The binder covers a surface of the Streptomyces protein-export chaperone SecB made of an exposed strand edge, neighboring helices and a loop, where hydrophobic side chains mix with acidic ones. All structures and binding outcomes here are computational estimates, and none has been measured.

Target sequence: MQTSAEYTESLRLASTLHESAYLRGIRLNSLEAKVVDRNPDPPYSVVTELSPSVSVGEKSITFDVAYEVKALADEDEVFHISCSFQAGYEHDLGEISLEMASTYGDVIVLATLHPYVRELVHRVSSDLGFPGLFLDNLDSKDLFRLLSEEKIRKGSTEDLA

Starting minibinder, 92 residues: GSRFFTFFFLVPLGGRSRPVRVEVEADADDDDEVVEIKERIVDRQDPYNPRAGTATIEITLTFRNADGDETRQTFVFEVTADGDDLTVRQVR

This is the structural model for those sequences.
Amino acid sequence: MQTSAEYTESLRLASTLHESAYLRGIRLNSLEAKVVDRNPDPPYSVVTELSPSVSVGEKSITFDVAYEVKALADEDEVFHISCSFQAGYEHDLGEISLEMASTYGDVIVLATLHPYVRELVHRVSSDLGFPGLFLDNLDSKDLFRLLSEEKIRKGSTEDLA
Amino acid sequence: GSRFFTFFFLVPLGGRSRPVRVEVEADADDDDEVVEIKERIVDRQDPYNPRAGTATIEITLTFRNADGDETRQTFVFEVTADGDDLTVRQVR
Repeated sequence: MQTSAEYTESLRLASTLHESAYLRGIRLNSLEAKVVDRNPDPPYSVVTELSPSVSVGEKSITFDVAYEVKALADEDEVFHISCSFQAGYEHDLGEISLEMASTYGDVIVLATLHPYVRELVHRVSSDLGFPGLFLDNLDSKDLFRLLSEEKIRKGSTEDLA
Repeated sequence: GSRFFTFFFLVPLGGRSRPVRVEVEADADDDDEVVEIKERIVDRQDPYNPRAGTATIEITLTFRNADGDETRQTFVFEVTADGDDLTVRQVR
């Protein structure tokens, strides 16, 4: 069930956009946090939910990503932090399809936003009176490595001719 | 008809990012327009084993045909990590 041509084209288009677009800015659009249980029994588990969305304009692309982070003790909520960030990009590539923009969001923009979310979550959880919560690493390096391997595979075939 | 879409995610399972590729087979004609792509990624860290965890990836596609009718299809994948072993399974 593999459509290799569509797979490669999506990755190639995302890489092209990454090379051409420039980041206008990142902004926090919303923040809400609440303590549910002041005396939880450790250990805690962390559940992170993220919901990216994208809007495509003539020369702009805007990503809105909603995050919800919950700390749980034995499935009972201890606290939660909800926020949304917006990342705005400009480009000169002409019309960008929704699929291309969405792929760029998943591959690059989430990795770009992650340090901002990580800092906010650590700071807010500490302000709520808990040991500061650190989200796990999220690094687009592994996905860029995959993209680089795909380019090398295609280039290697052509170069060896 | 069948239309295939490929998605790539970085999922922070087990204390490091993990590249995950999923393929979606949607029931749509080639000339239907994709008018919305919604994604929801839920990650749960295992408090007893930082090299283990699970994530759920939910993808919703909205298609519009030539008559202007819109349909939605949702696809759900479960990702499980245990050390370096990664399993991806479609559950919806």

Each candidate makes one replacement in the binder and is compared with the baseline, the best design so far.

## Candidate 1

Should we expect P19L to leave binding intact, or change it?

Result: Change it, for the better, by prediction. On the binder's second strand, Pro19 only grazes target Leu143. Leucine packs against target Val107, Asp142 and Leu143, and its backbone hydrogen-bonds to Asp142. Binder Leu10 loses contact with Leu143, but the longer side chain probably covers this largely hydrophobic patch better. P19L joins the baseline.

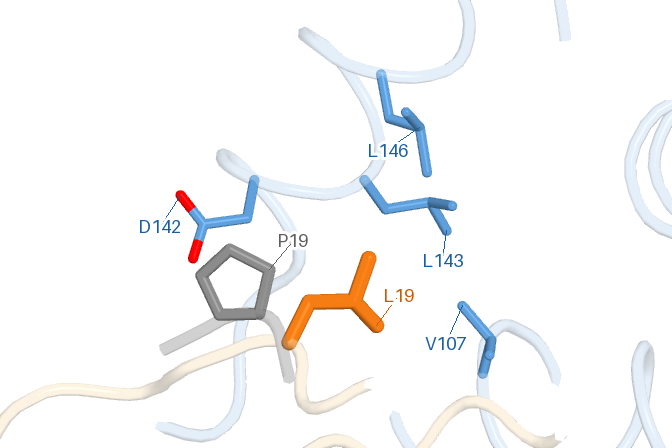
P19L, with the old side chain gray, the new one orange, and target Val107, Asp142, Leu143 and Leu146 blue. Only one of the repeated predictions is pictured each time, with dashes for its possible hydrogen bonds; the text counts only contacts that most of the models share.

## Candidate 2

What consequence does E39K have for target engagement?

Result: Probably none, in the model. On the binder's third strand, both side chains contact target Pro52 and hydrogen-bond to Ser102. Lysine turns a like-charge encounter with target Asp106 into a salt bridge, yet this apparently favorable change brings no advantage. The baseline stays.

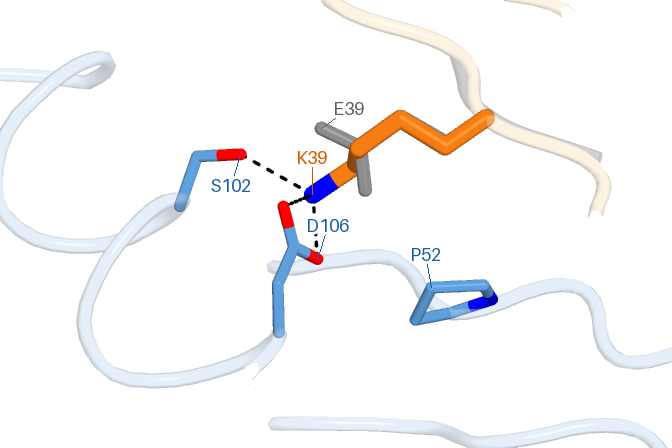
E39K beside target Pro52, Ser102 and Asp106.

## Candidate 3

Does E36P do anything to binding at all?

Result: Yes, it greatly weakens predicted binding. Binder Glu36 merely brushes target Leu98, and proline makes no lasting contact. Binder Thr6, Ile37 and Tyr48 also lose contacts. Proline restricts the backbone and lacks an amide hydrogen, so it may distort the third strand.

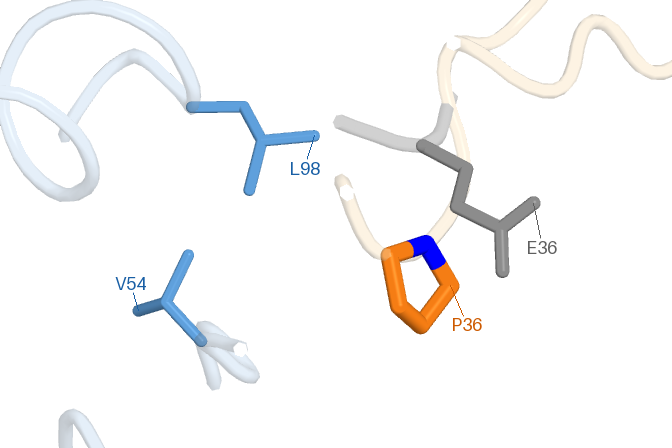
E36P with target Val54 and Leu98.

## Candidate 4

Is F4I a gain-of-affinity replacement?

Result: No, predicted affinity is about the same. Neither the baseline's Phe4 nor isoleucine holds a steady target contact from this first-strand position, so there seems little to gain or lose.

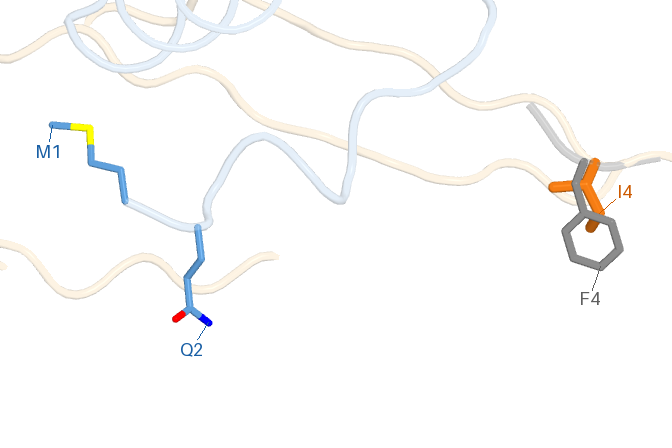
F4I with target Met1 and Gln2.

## Candidate 5

Is binding better after R40P, or not?

Result: It is predicted to be far worse. Binder Arg40 packs and forms a salt bridge with target Glu49. Proline instead touches target Val47, and the binder adopts a different pose. A likely cause is disruption of the third strand where it pairs with the target's strand.

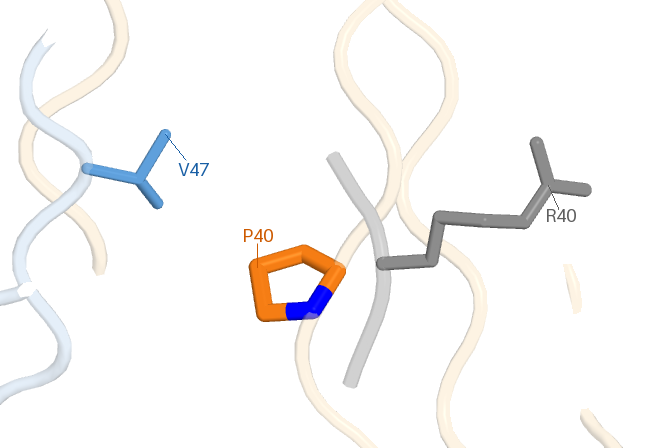
R40P with target Val47, the old binder laid onto the new pose.

## Candidate 6

Should we expect D43I to preserve binding, or change it?

Result: Modelled binding changes greatly, for the better. Isoleucine keeps the third strand's backbone hydrogen bond to target Thr48 and adds packing against Leu50. Elsewhere, binder Leu10 gains a backbone bond to target Asp106 and binder Pro12 meets target Asp136, while binder Leu19 leaves target Val107.

Isoleucine favors strands and suits a leucine neighbor better than charged aspartate does, and either property could contribute. D43I joins the baseline.

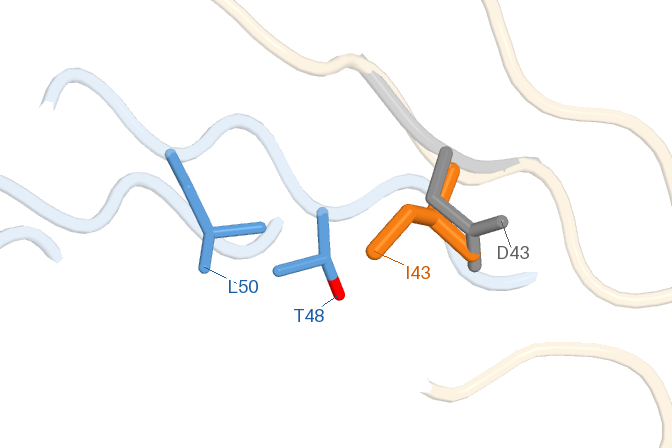
D43I beside target Thr48 and Leu50.

## Candidate 7

What do you predict V34F does to target engagement?

Result: No real change is expected. Binder Val34, on the third strand, rests against target Glu99, whereas phenylalanine reaches Leu98. Binder Phe5 and Ile37 both lose Glu99, perhaps offsetting the new hydrophobic contact.

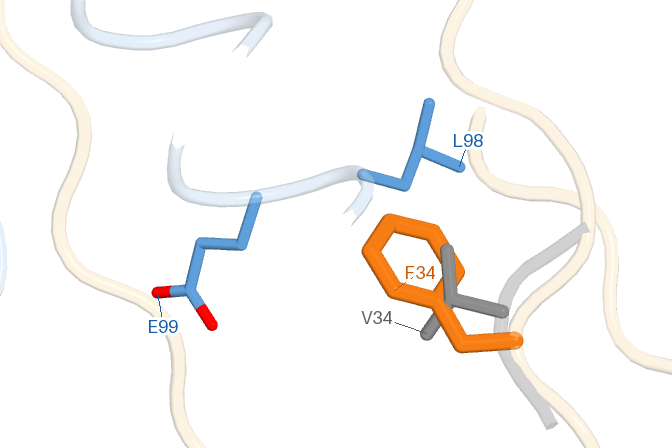
V34F with target Leu98 and Glu99.

## Candidate 8

Does R40H affect binding at all?

Result: Not really; it is predicted to be neutral. Histidine trades arginine's packing and salt bridge with target Glu49 for a hydrogen bond. The bridge thus looks dispensable, supporting a backbone explanation for proline's effect here.

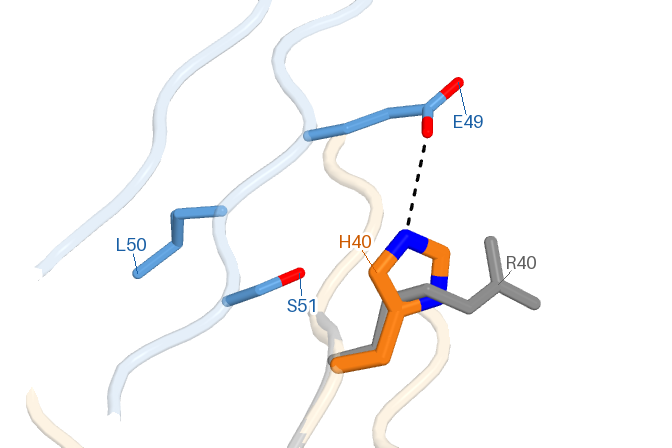
R40H beside target Glu49, Leu50 and Ser51.

## Candidate 9

Does R44E raise affinity?

Result: No, computed affinity is essentially unchanged. Arginine and glutamate both lie against target Val47 from the third strand. That contact probably relies on the carbon stem they share, leaving the charge free to vary.

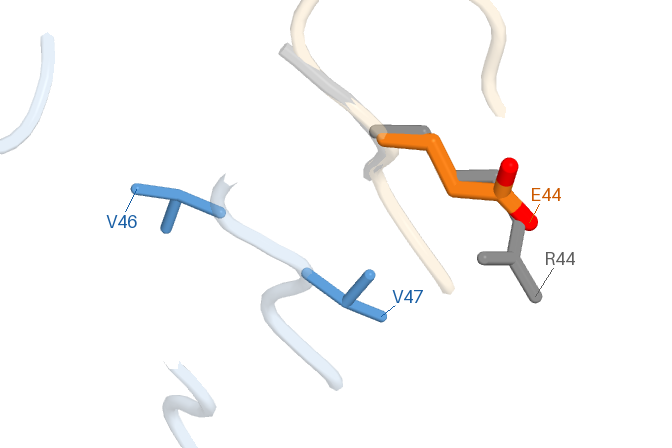
R44E with target Val46 and Val47.

## Candidate 10

Is binding better after V42L?

Result: Not better; the prediction is about the same. Binder Val42, within the paired strand, contacts target Glu49. Leucine keeps that contact and also reaches target Val47, an addition with no evident benefit.

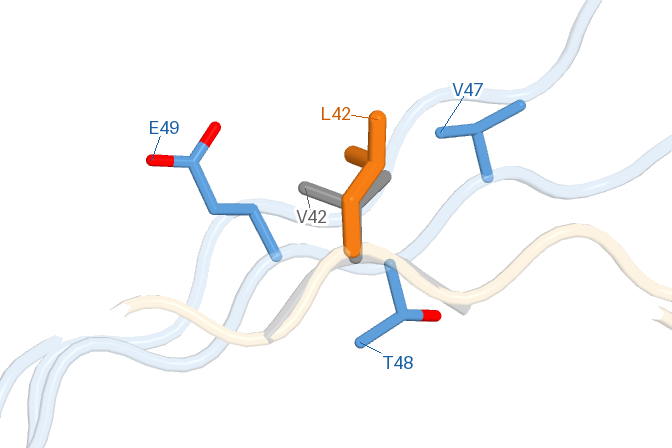
V42L beside target Val47, Thr48 and Glu49.

## Candidate 11

Will I37A leave binding intact, or change it?

Result: Change it, for the worse, in the model. Binder Ile37 packs from the third strand against Leu98 and Glu99 on a target helix. Alanine only skims target Leu98 and Ser102, and binder Glu39 loses its hydrogen bond to Ser102. A methyl group seems too small to support this junction.

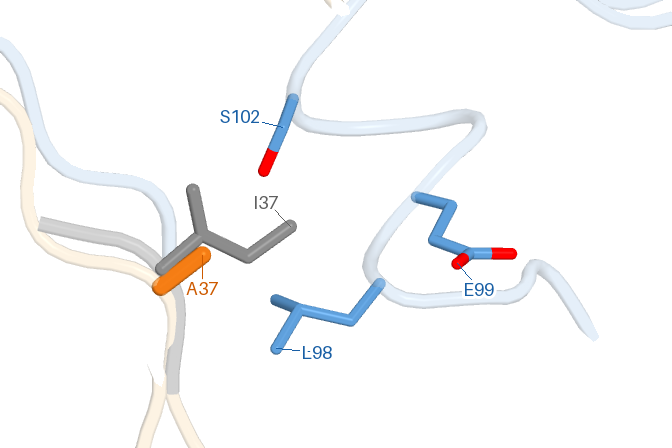
I37A with target Leu98, Glu99 and Ser102.

## Candidate 12

What is the consequence of P47V for target engagement?

Result: Much weaker engagement is predicted. Binder Pro47, in the loop after the third strand, sits against target Ser45. Valine meets target Val46 instead, and the pose shifts. Binder Phe4 and Phe7 gain contacts, but Phe5 and Phe9 lose packing and Leu10 loses its backbone bond to target Asp106. Proline's rigidity may help seat the binder.

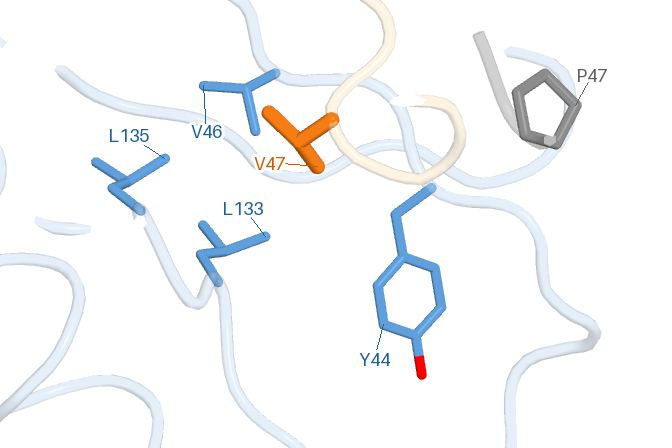
P47V with target Tyr44, Val46, Leu133 and Leu135, the old binder laid onto the new pose.

## Candidate 13

Does F4N do anything to binding?

Result: Not really, by prediction. In the current baseline, binder Phe4 contacts target Gln2, which asparagine hardly reaches. As with isoleucine earlier, the aromatic ring appears unnecessary.

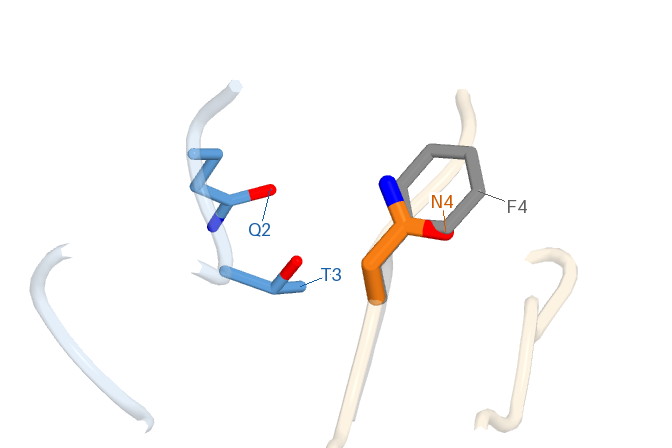
F4N with target Gln2 and Thr3.

## Candidate 14

Is F5L a gain-of-affinity replacement?

Result: No, expected affinity is about unchanged. First-strand Phe5 of the binder leans on target Glu99, while leucine makes only glancing contact. Packing a ring against this acidic side chain probably contributes little.

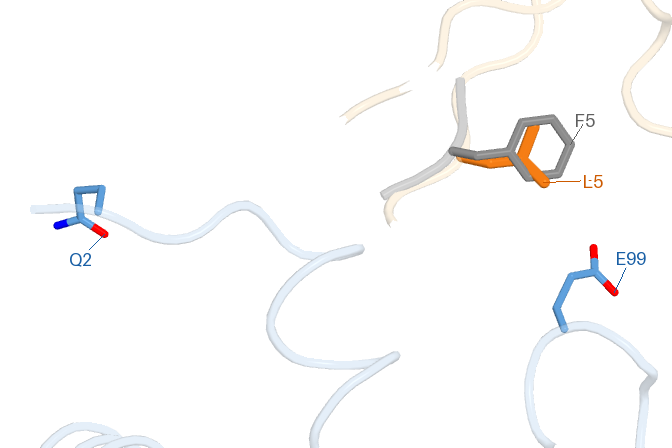
F5L with target Gln2 and Glu99.

## Candidate 15

Is binding better after V11L, or not?

Result: Better, yes, in the prediction. Both first-strand side chains only graze target Leu138, so direct contacts do not explain the gain. Binder Gly14 gains a backbone hydrogen bond to target Asp136, and binder Ser17 exchanges contact with Leu138 for packing and a hydrogen bond with target Asp142. Binder Phe5 and Leu19 each lose a contact. Leucine may act by repositioning the nearby loop. V11L joins the baseline.

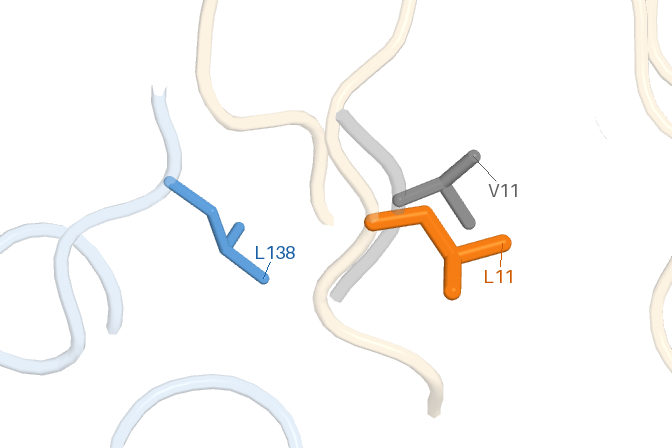
V11L beside target Leu138.

## Candidate 16

Should we expect V34L to leave binding intact, or alter it?

Result: Predicted binding stays intact. Binder Val34 now only brushes target Leu98 and Glu99, and leucine settles against Glu99. As with phenylalanine, extra bulk here seems to offer little.

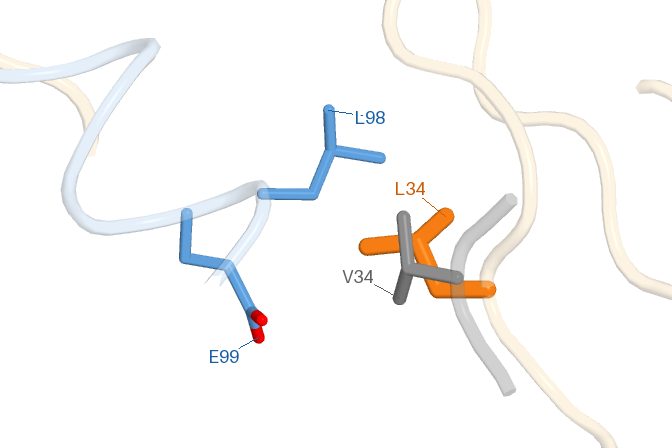
V34L with target Leu98 and Glu99.

## Candidate 17

What do you predict for target engagement after F7V?

Result: Probably no change, according to the model. Both first-strand side chains scarcely touch target Asp106. Binder Arg3 gains a salt bridge to target Glu99, while binder Arg21 approaches the like-charged target Lys154, effects that may cancel.

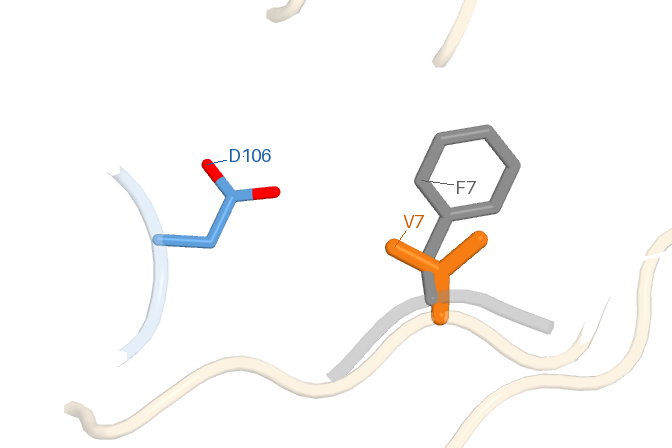
F7V beside target Asp106.

## What the target favors

The best design carries P19L+D43I+V11L. It is predicted to bind far better than the start, with a confidently modelled interface.

Final sequence: GSRFFTFFFLLPLGGRSRLVRVEVEADADDDDEVVEIKERIVIRQDPYNPRAGTATIEITLTFRNADGDETRQTFVFEVTADGDDLTVRQVR

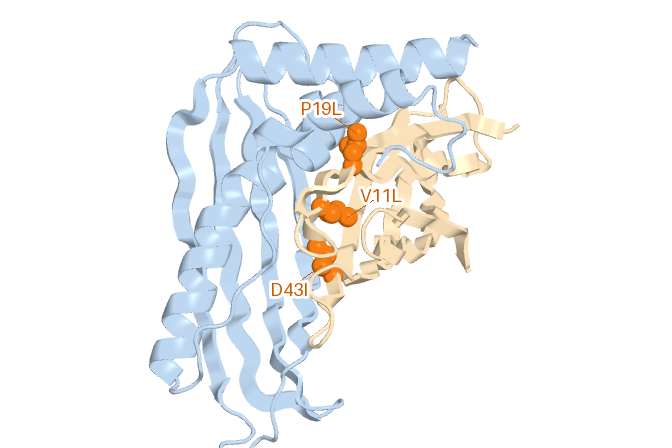
The final complex, with the target pale blue, the binder pale orange and the P19L+D43I+V11L side chains as orange spheres.

The predictions favor a regular third strand, with binder Ile41, Ile43 and Gln45 bonded backbone to backbone with target Leu50, Thr48 and Val46. They prefer a strand-forming hydrophobic residue at binder position 43, isoleucine's bulk at 37 against target Leu98, and leucine at 19, which ends up against target Leu143, Leu146 and Leu147. Leucine is also preferred at binder position 11, perhaps indirectly, beside the backbone bond from binder Leu10 to target Asp106.

The predictions disfavor proline at binder strand positions 36 and 40, shrinking Ile37 to alanine, and exchanging the loop's Pro47 for valine. Binder positions 4, 5, 7, 34 and 42 tolerate the replacements tried, and charge reversals at 39 and 44 bring no computed gain. Strand pairing and well-placed hydrophobic side chains appear to matter more here than added salt bridges.